A methionine projecting from a helix marked the binding site on the target, the phosphocarrier protein HPr from Fusibacter. The binder was an antibody Fv.

Target sequence: MEKNLILTAEAGFHARPASIFAKKAMEYSGDVTITFEGKEINGKSVMSILTLGAVCDSAITIKVVGEEEALMMDQLVEIVETMK

Starting Fv: VH: DVQLQESGPSLVKPSQTLSLTCSVTGDSIGRKAWSWIRKFPGNRLEYMGFVLGAELIFYNPSLKSRISITRDTSKNQYYLDLNSVTTEDTATYYCANLLPSYWGQGTLVTVSA VL: DIVLTQSPATLSVTPGNSVSLSCRASQSVLSNLHWYQQKSHESPRLLIKYADELVSGIPSRFSGSGSGTDFTLSINSVETEDFGMYFCQQSHEDLLTFGGGTKLEIK

The two are predicted to dock like this:
Amino acid sequence: MEKNLILTAEAGFHARPASIFAKKAMEYSGDVTITFEGKEINGKSVMSILTLGAVCDSAITIKVVGEEEALMMDQLVEIVETMK
Amino acid sequence: DVQLQESGPSLVKPSQTLSLTCSVTGDSIGRKAWSWIRKFPGNRLEYMGFVLGAELIFYNPSLKSRISITRDTSKNQYYLDLNSVTTEDTATYYCANLLPSYWGQGTLVTVSA
Amino acid sequence: DIVLTQSPATLSVTPGNSVSLSCRASQSVLSNLHWYQQKSHESPRLLIKYADELVSGIPSRFSGSGSGTDFTLSINSVETEDFGMYFCQQSHEDLLTFGGGTKLEIK
Repeated sequence: MEKNLILTAEAGFHARPASIFAKKAMEYSGDVTITFEGKEINGKSVMSILTLGAVCDSAITIKVVGEEEALMMDQLVEIVETMK
Repeated sequence: DVQLQESGPSLVKPSQTLSLTCSVTGDSIGRKAWSWIRKFPGNRLEYMGFVLGAELIFYNPSLKSRISITRDTSKNQYYLDLNSVTTEDTATYYCANLLPSYWGQGTLVTVSA
Repeated sequence: DIVLTQSPATLSVTPGNSVSLSCRASQSVLSNLHWYQQKSHESPRLLIKYADELVSGIPSRFSGSGSGTDFTLSINSVETEDFGMYFCQQSHEDLLTFGGGTKLEIK
């Protein structure tokens, strides 16, 4: 399943939210990917998230594929929507 | 432009700790990830790890028991400590940024009795 | 660990001819593969990022292609300054890995 989000954090997808997101995604046995401006990266990798270059007001797409994907998506979306 | 410069000893004895400094100019190290990479004789490159703040550190699992990467934002420097070195740790050590796209010039460290 | 296998190990070419260098990943890295050149006594230089994006300042005779597991670096009309080592590197996982390299030498 896929979900489109707008980053509202002033510093974008920076170190702290990237770490929280990747750590949560690593608990998931299925696939988690993030797409920004045509670049698709592994959402379980802090380095990949940081290299994405997504800033405040960036539109990103989260893709989750696997068992209980709706539950995992809800958790990841909450991290993105509550990041500061 | 961002510039990175390694400094430290070129010769270290077995069982000692290899300690290197990376000095960064042209950018703040504060909110970015900074890496150590080494190149062995024979052209094999190995990613050693990165630091991002005091809270986020990644180490290559093969080095995890021996490696420490730290930083000092007031000096705009970050550091590599590699404990209990052997001759197999002889390599050129590079500091680098994210991706990486900026590399230091590299420093050869020889581990020899 | 993601293993990157580069071929050939050594490639001899006459300047003016074109070459292609191969990098194969042990599992999909999507397009998160990057190419570096390293000349003797120099640091690696990033040429191509994300499989096919030419880095600013790199000559247009360099190009990259591929996705998933199979990637190619192409050099159109090789010049004498192009010889050296070429490495691929993946950033798909936090443990970044490099290929074993291809040596490009003047015939």

All structures and effects on binding were computational predictions, not measurements. Antibody residues carry a VH or VL prefix and are numbered sequentially along each chain; unprefixed residues belong to HPr.

In the starting model, M47 lay against VH F50, VH L98 and VL L96. CDR-H2 covered the helical residues A15, V46 and L50, CDR-L1 met a strand at E40 and I41, and CDR-L3 hydrogen-bonded to N42 and the stretch from S45 to S48. Each substitution was made in the incumbent, the best design so far, and compared with it.

## Step 1: VH R31G

VH R31G left predicted binding about the same. The CDR-H1 arginine had only grazed A11 and A15, and glycine made no persistent contact. Although the VL H92 backbone bond to S48 also disappeared, the arginine seemed dispensable. The starting design remained the incumbent.

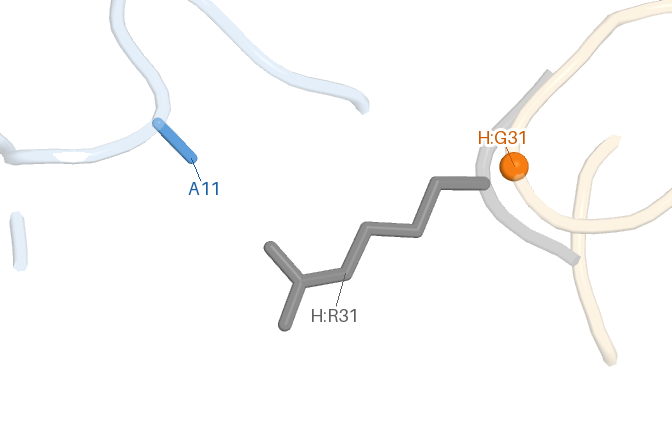
VH R31G near A11, with the old side chain in gray, the new one in orange and target residues in blue. Only one of the repeated predictions is pictured each time, with dashes for its possible hydrogen bonds; the description keeps to bonds found in a majority of the models.

## Step 2: VH L98I

VH L98I brought no clear predicted change and was not kept. In CDR-H3, leucine rested on M47 and T51, while isoleucine reached L50 as well. This largely nonpolar patch apparently accepted either shape.

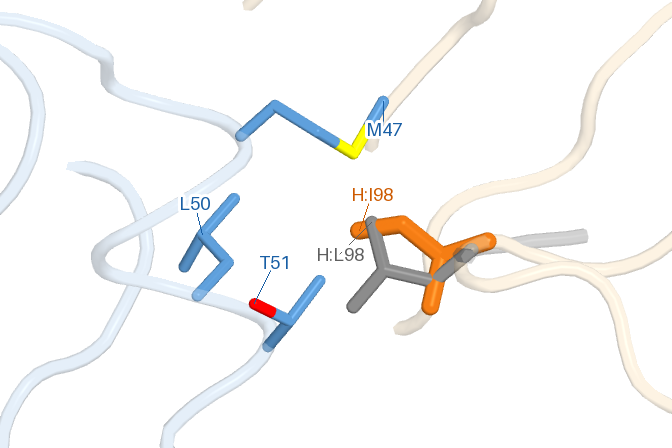
VH L98I with M47, L50 and T51.

## Step 3: VL D94Y

VL D94Y caused a large predicted loss and was rejected. The CDR-L3 aspartate had hydrogen-bonded to S45 and the backbone of V46 and M47, at the start of a helix, where exposed amide groups suit a carboxylate. The tyrosine variant could not be placed reliably, leaving its contacts unknown.

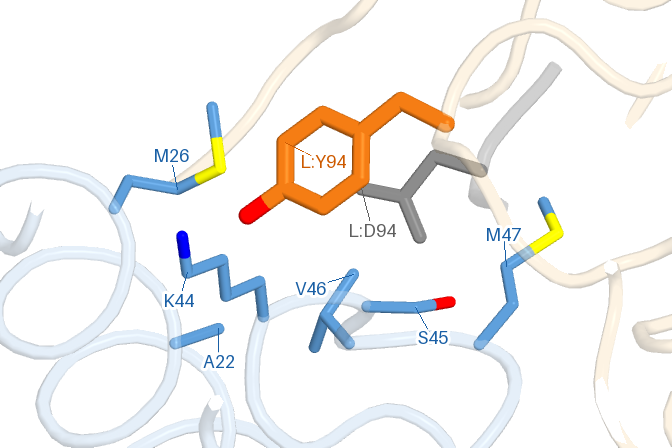
VL D94Y with A22, M26, K44, S45, V46 and M47.

## Step 4: VL S91N

With VL S91N, the Fv was predicted to bind better, and it became the incumbent. Asparagine preserved this CDR-L3 position's backbone hydrogen bond to S48 and added a bond to T51. The longer side chain probably reached a polar partner that serine could not.

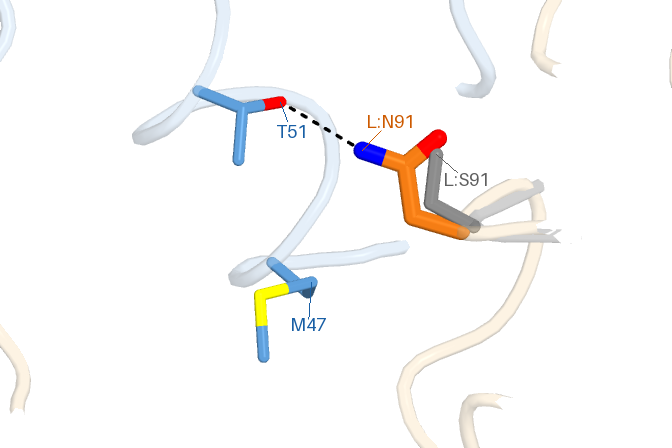
VL S91N beside M47 and T51.

## Step 5: VL D94Y

VL D94Y, repeated in the new incumbent, was expected to give a far weaker binder and was discarded. The aspartate's bonds to S45, V46 and M47 were again removed, and no dependable binding arrangement emerged. VL N91 evidently could not compensate.

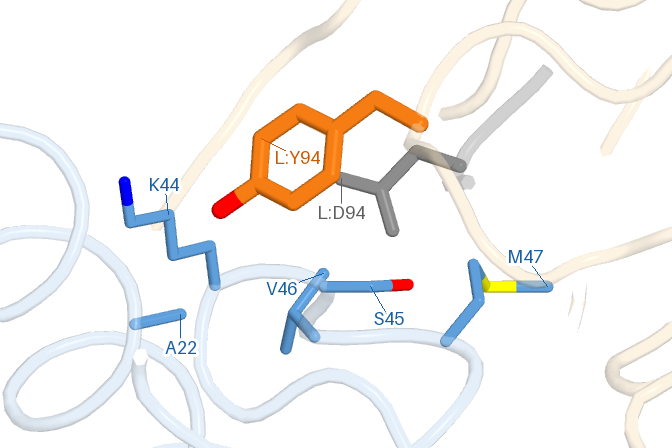
VL D94Y with A22, K44, S45, V46 and M47.

## Step 6: VL H92Y

Predicted binding was essentially unchanged by VL H92Y, so histidine stayed. Both rings lay against N42, and both residues bonded through their backbone to N42 and S48, interactions that need no particular side chain.

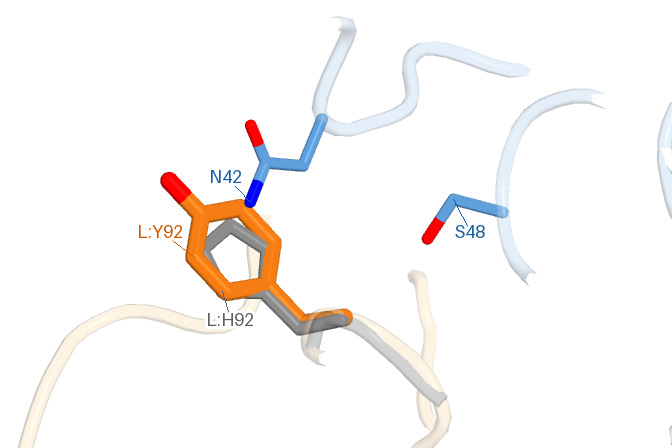
VL H92Y next to N42 and S48.

## Step 7: VL N32S

VL N32S produced a predicted gain and was carried forward. The CDR-L1 asparagine had bonded to the E40 backbone and contacted I41, whereas serine merely brushed E40, I41 and S48. Its neighbor VL S31, however, now rested on K39 and hydrogen-bonded to the E40 backbone, including through its own main chain. The smaller residue may have let the loop settle against the target strand.

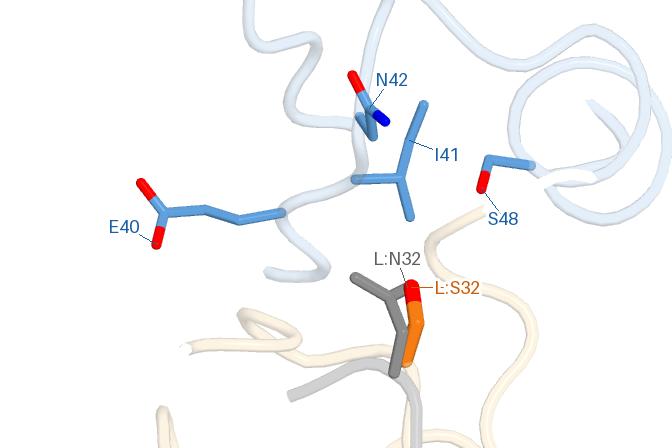
VL N32S with E40, I41, N42 and S48.

## Step 8: VL S31I

VL S31I was predicted to be roughly neutral and was not retained. Isoleucine maintained contact with K39 but gave up serine's packing and hydrogen bonds with E40. The contacts did not explain this tolerance, which cautioned against crediting the preceding gain to those bonds alone.

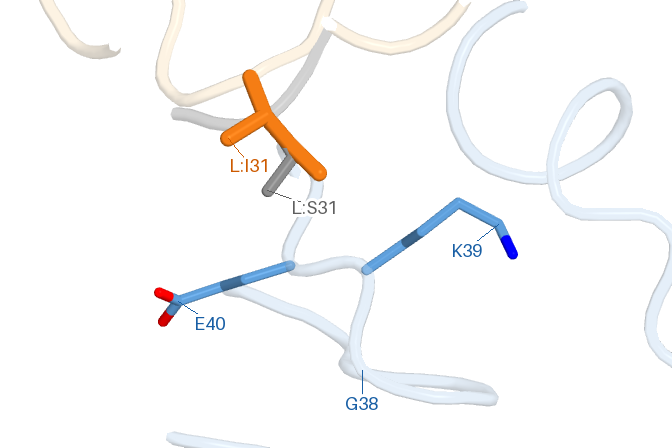
VL S31I alongside G38, K39 and E40.

## Step 9: VL N91I

The VL N91I variant was predicted to bind worse, and asparagine stayed. The backbone bond to S48 survived, but nonpolar contact replaced the hydrogen bond to T51, and VL S31 lost its packing against K39 and E40. Since both serine and isoleucine lacked the T51 bond and trailed asparagine, that bond probably mattered more than bulk.

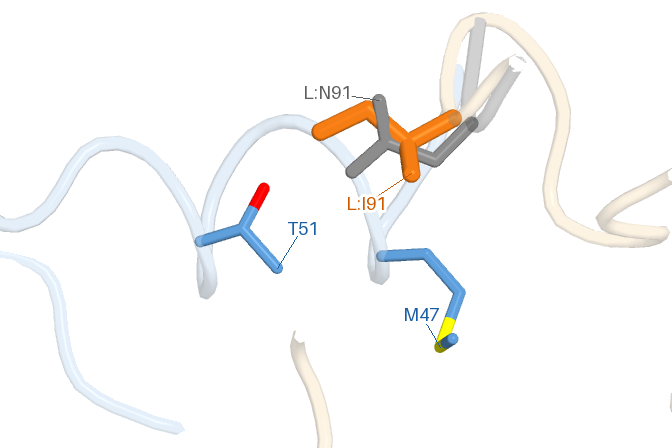
VL N91I beside M47 and T51.

## Step 10: VH L98G

VH L98G made little difference to predicted binding, and the incumbent stood. Leucine had covered M47, L50 and T51, while glycine only skimmed M47 and T51. VH A33 came into contact with M47, perhaps offsetting the missing side chain.

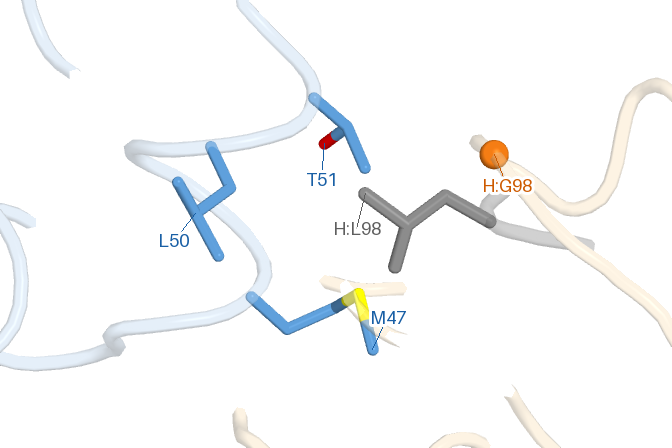
VH L98G with M47, L50 and T51.

## Step 11: VL Y50A

VL Y50A was expected to bind about as well as the incumbent and was not adopted. The CDR-L2 tyrosine had contacted K39 and bonded to both the side chain and backbone of T51. Alanine lost those bonds but still touched K39 and bonded to it through its backbone. The K39 salt bridge moved from VL E53 to VL D52, suggesting that the loop had alternative ways to hold the lysine.

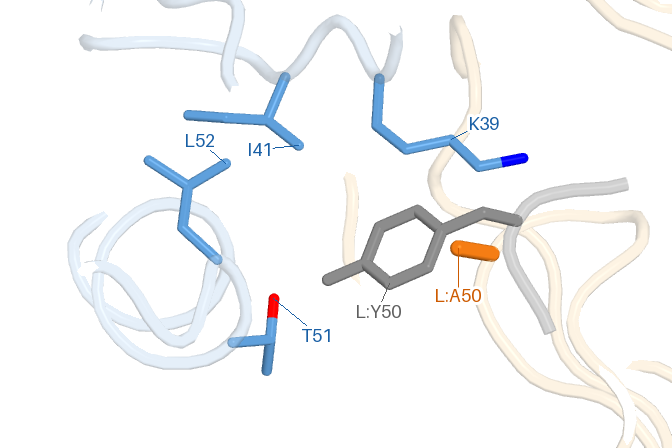
VL Y50A with K39, I41, T51 and L52.

## Step 12: VL D94Y

VL D94Y, now in the VL N32S/S91N background, again gave a large predicted loss and was dropped. This time tyrosine could be placed, lying against S45 and V46 without any of the aspartate's hydrogen bonds. New contacts from VH L52 to V46 and VL Y50 to T51 apparently could not replace the polar cap on the helix.

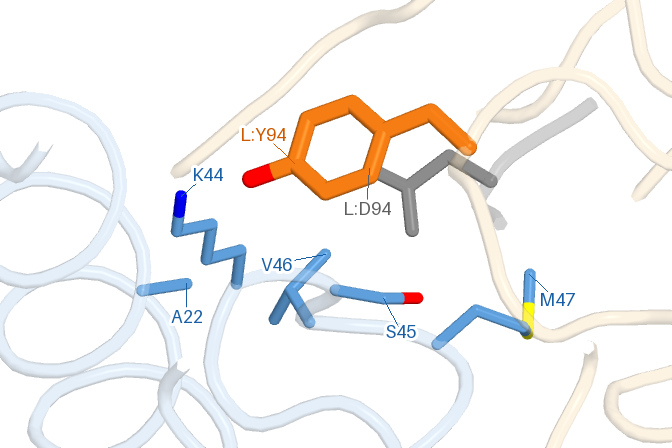
VL D94Y with A22, K44, S45, V46 and M47.

## Step 13: VL L30D

With VL L30D, the Fv was predicted to bind far worse, so leucine remained. This CDR-L1 residue had lain across E40 and I41. Aspartate lost the I41 contact and put a negative charge close to E40, making repulsion and reduced nonpolar packing the likely causes.

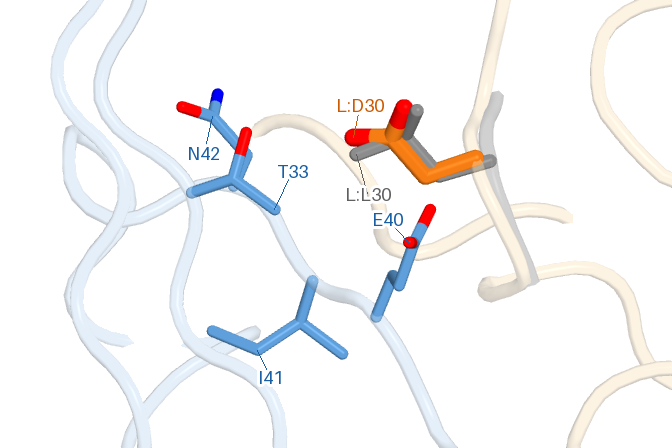
VL L30D near T33, E40, I41 and N42.

## Step 14: VL H92T

No appreciable predicted change followed VL H92T, which was set aside. Threonine kept the backbone bonds to N42 and S48 but lost the packing against N42, which VL L30 picked up. As with tyrosine, the main chain appeared to be what counted.

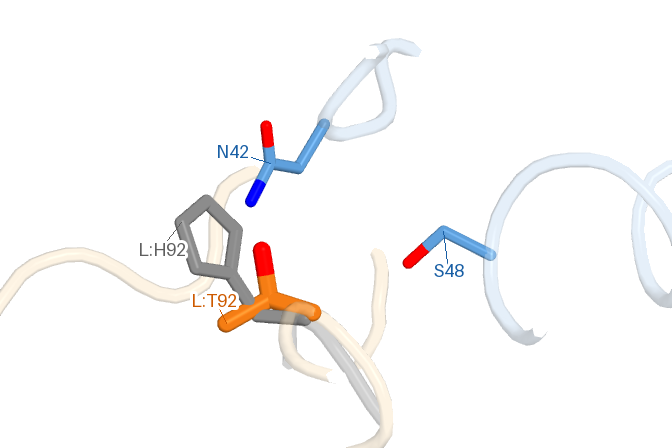
VL H92T next to N42 and S48.

## Step 15: VH A33L

VH A33L was expected to make a stronger binder and entered the incumbent. The CDR-H1 alanine had no stable target contact, whereas leucine reached M47 and L50. VH E55 also gained contact with A15 and R16, including a salt bridge to the arginine, while VH L98 left M47 and VL Y50 lost its bond to the T51 side chain. Fuller coverage of the hydrophobic patch, the new salt bridge or both could have accounted for the gain.

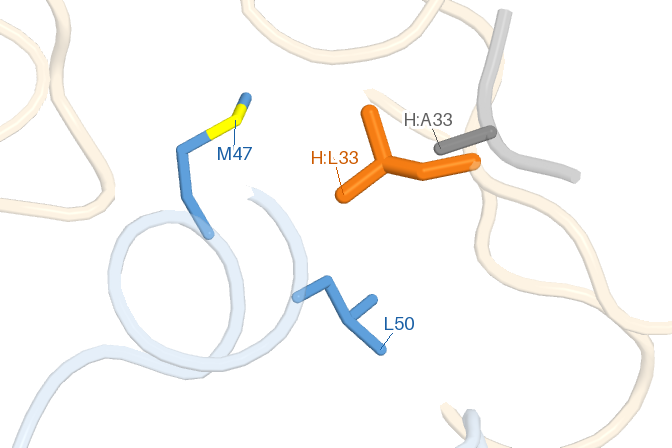
VH A33L with M47 and L50.

## The resulting design

The best design combined VH A33L with VL N32S/S91N. It was predicted to bind far better than the starting Fv, and its interface was modelled with confidence.

Final Fv: VH: DVQLQESGPSLVKPSQTLSLTCSVTGDSIGRKLWSWIRKFPGNRLEYMGFVLGAELIFYNPSLKSRISITRDTSKNQYYLDLNSVTTEDTATYYCANLLPSYWGQGTLVTVSA VL: DIVLTQSPATLSVTPGNSVSLSCRASQSVLSSLHWYQQKSHESPRLLIKYADELVSGIPSRFSGSGSGTDFTLSINSVETEDFGMYFCQQNHEDLLTFGGGTKLEIK

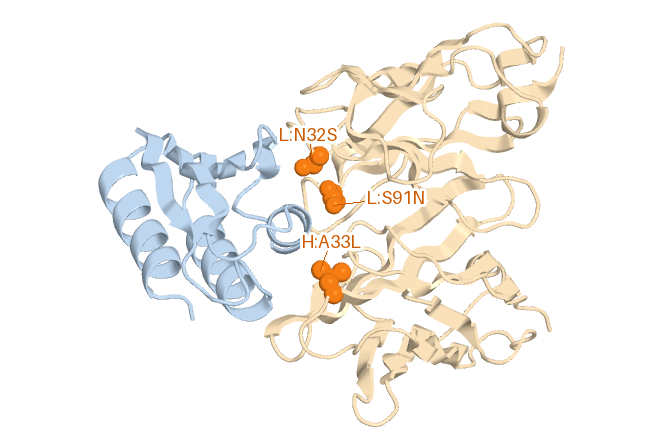
The final complex, with HPr in pale blue, the Fv in pale orange and the substituted side chains as orange spheres.

The predictions favored a binder that surrounded the patch of V46, M47 and L50 with nonpolar side chains, including leucine at VH 33 alongside VH L52, VH L56 and VL L96. They also favored specific polar partners: aspartate at VL 94 for S45 and the start of the helix, and asparagine at VL 91 for T51. Along the target strand, they preferred hydrophobic leucine at VL 30 and the smaller serine at VL 32. VH E55 and VL E53 paired with R16 and K39, although neither glutamate was tested directly.

VH 31, VH 98, VL 31, VL 50 and VL 92 tolerated the substitutions tried, so a modelled contact did not always mark a required side chain. The changes to avoid, on these predictions, were trading the hydrogen bonds of VL D94 or VL N91 for bulk and placing a negative charge at VL 30, beside E40.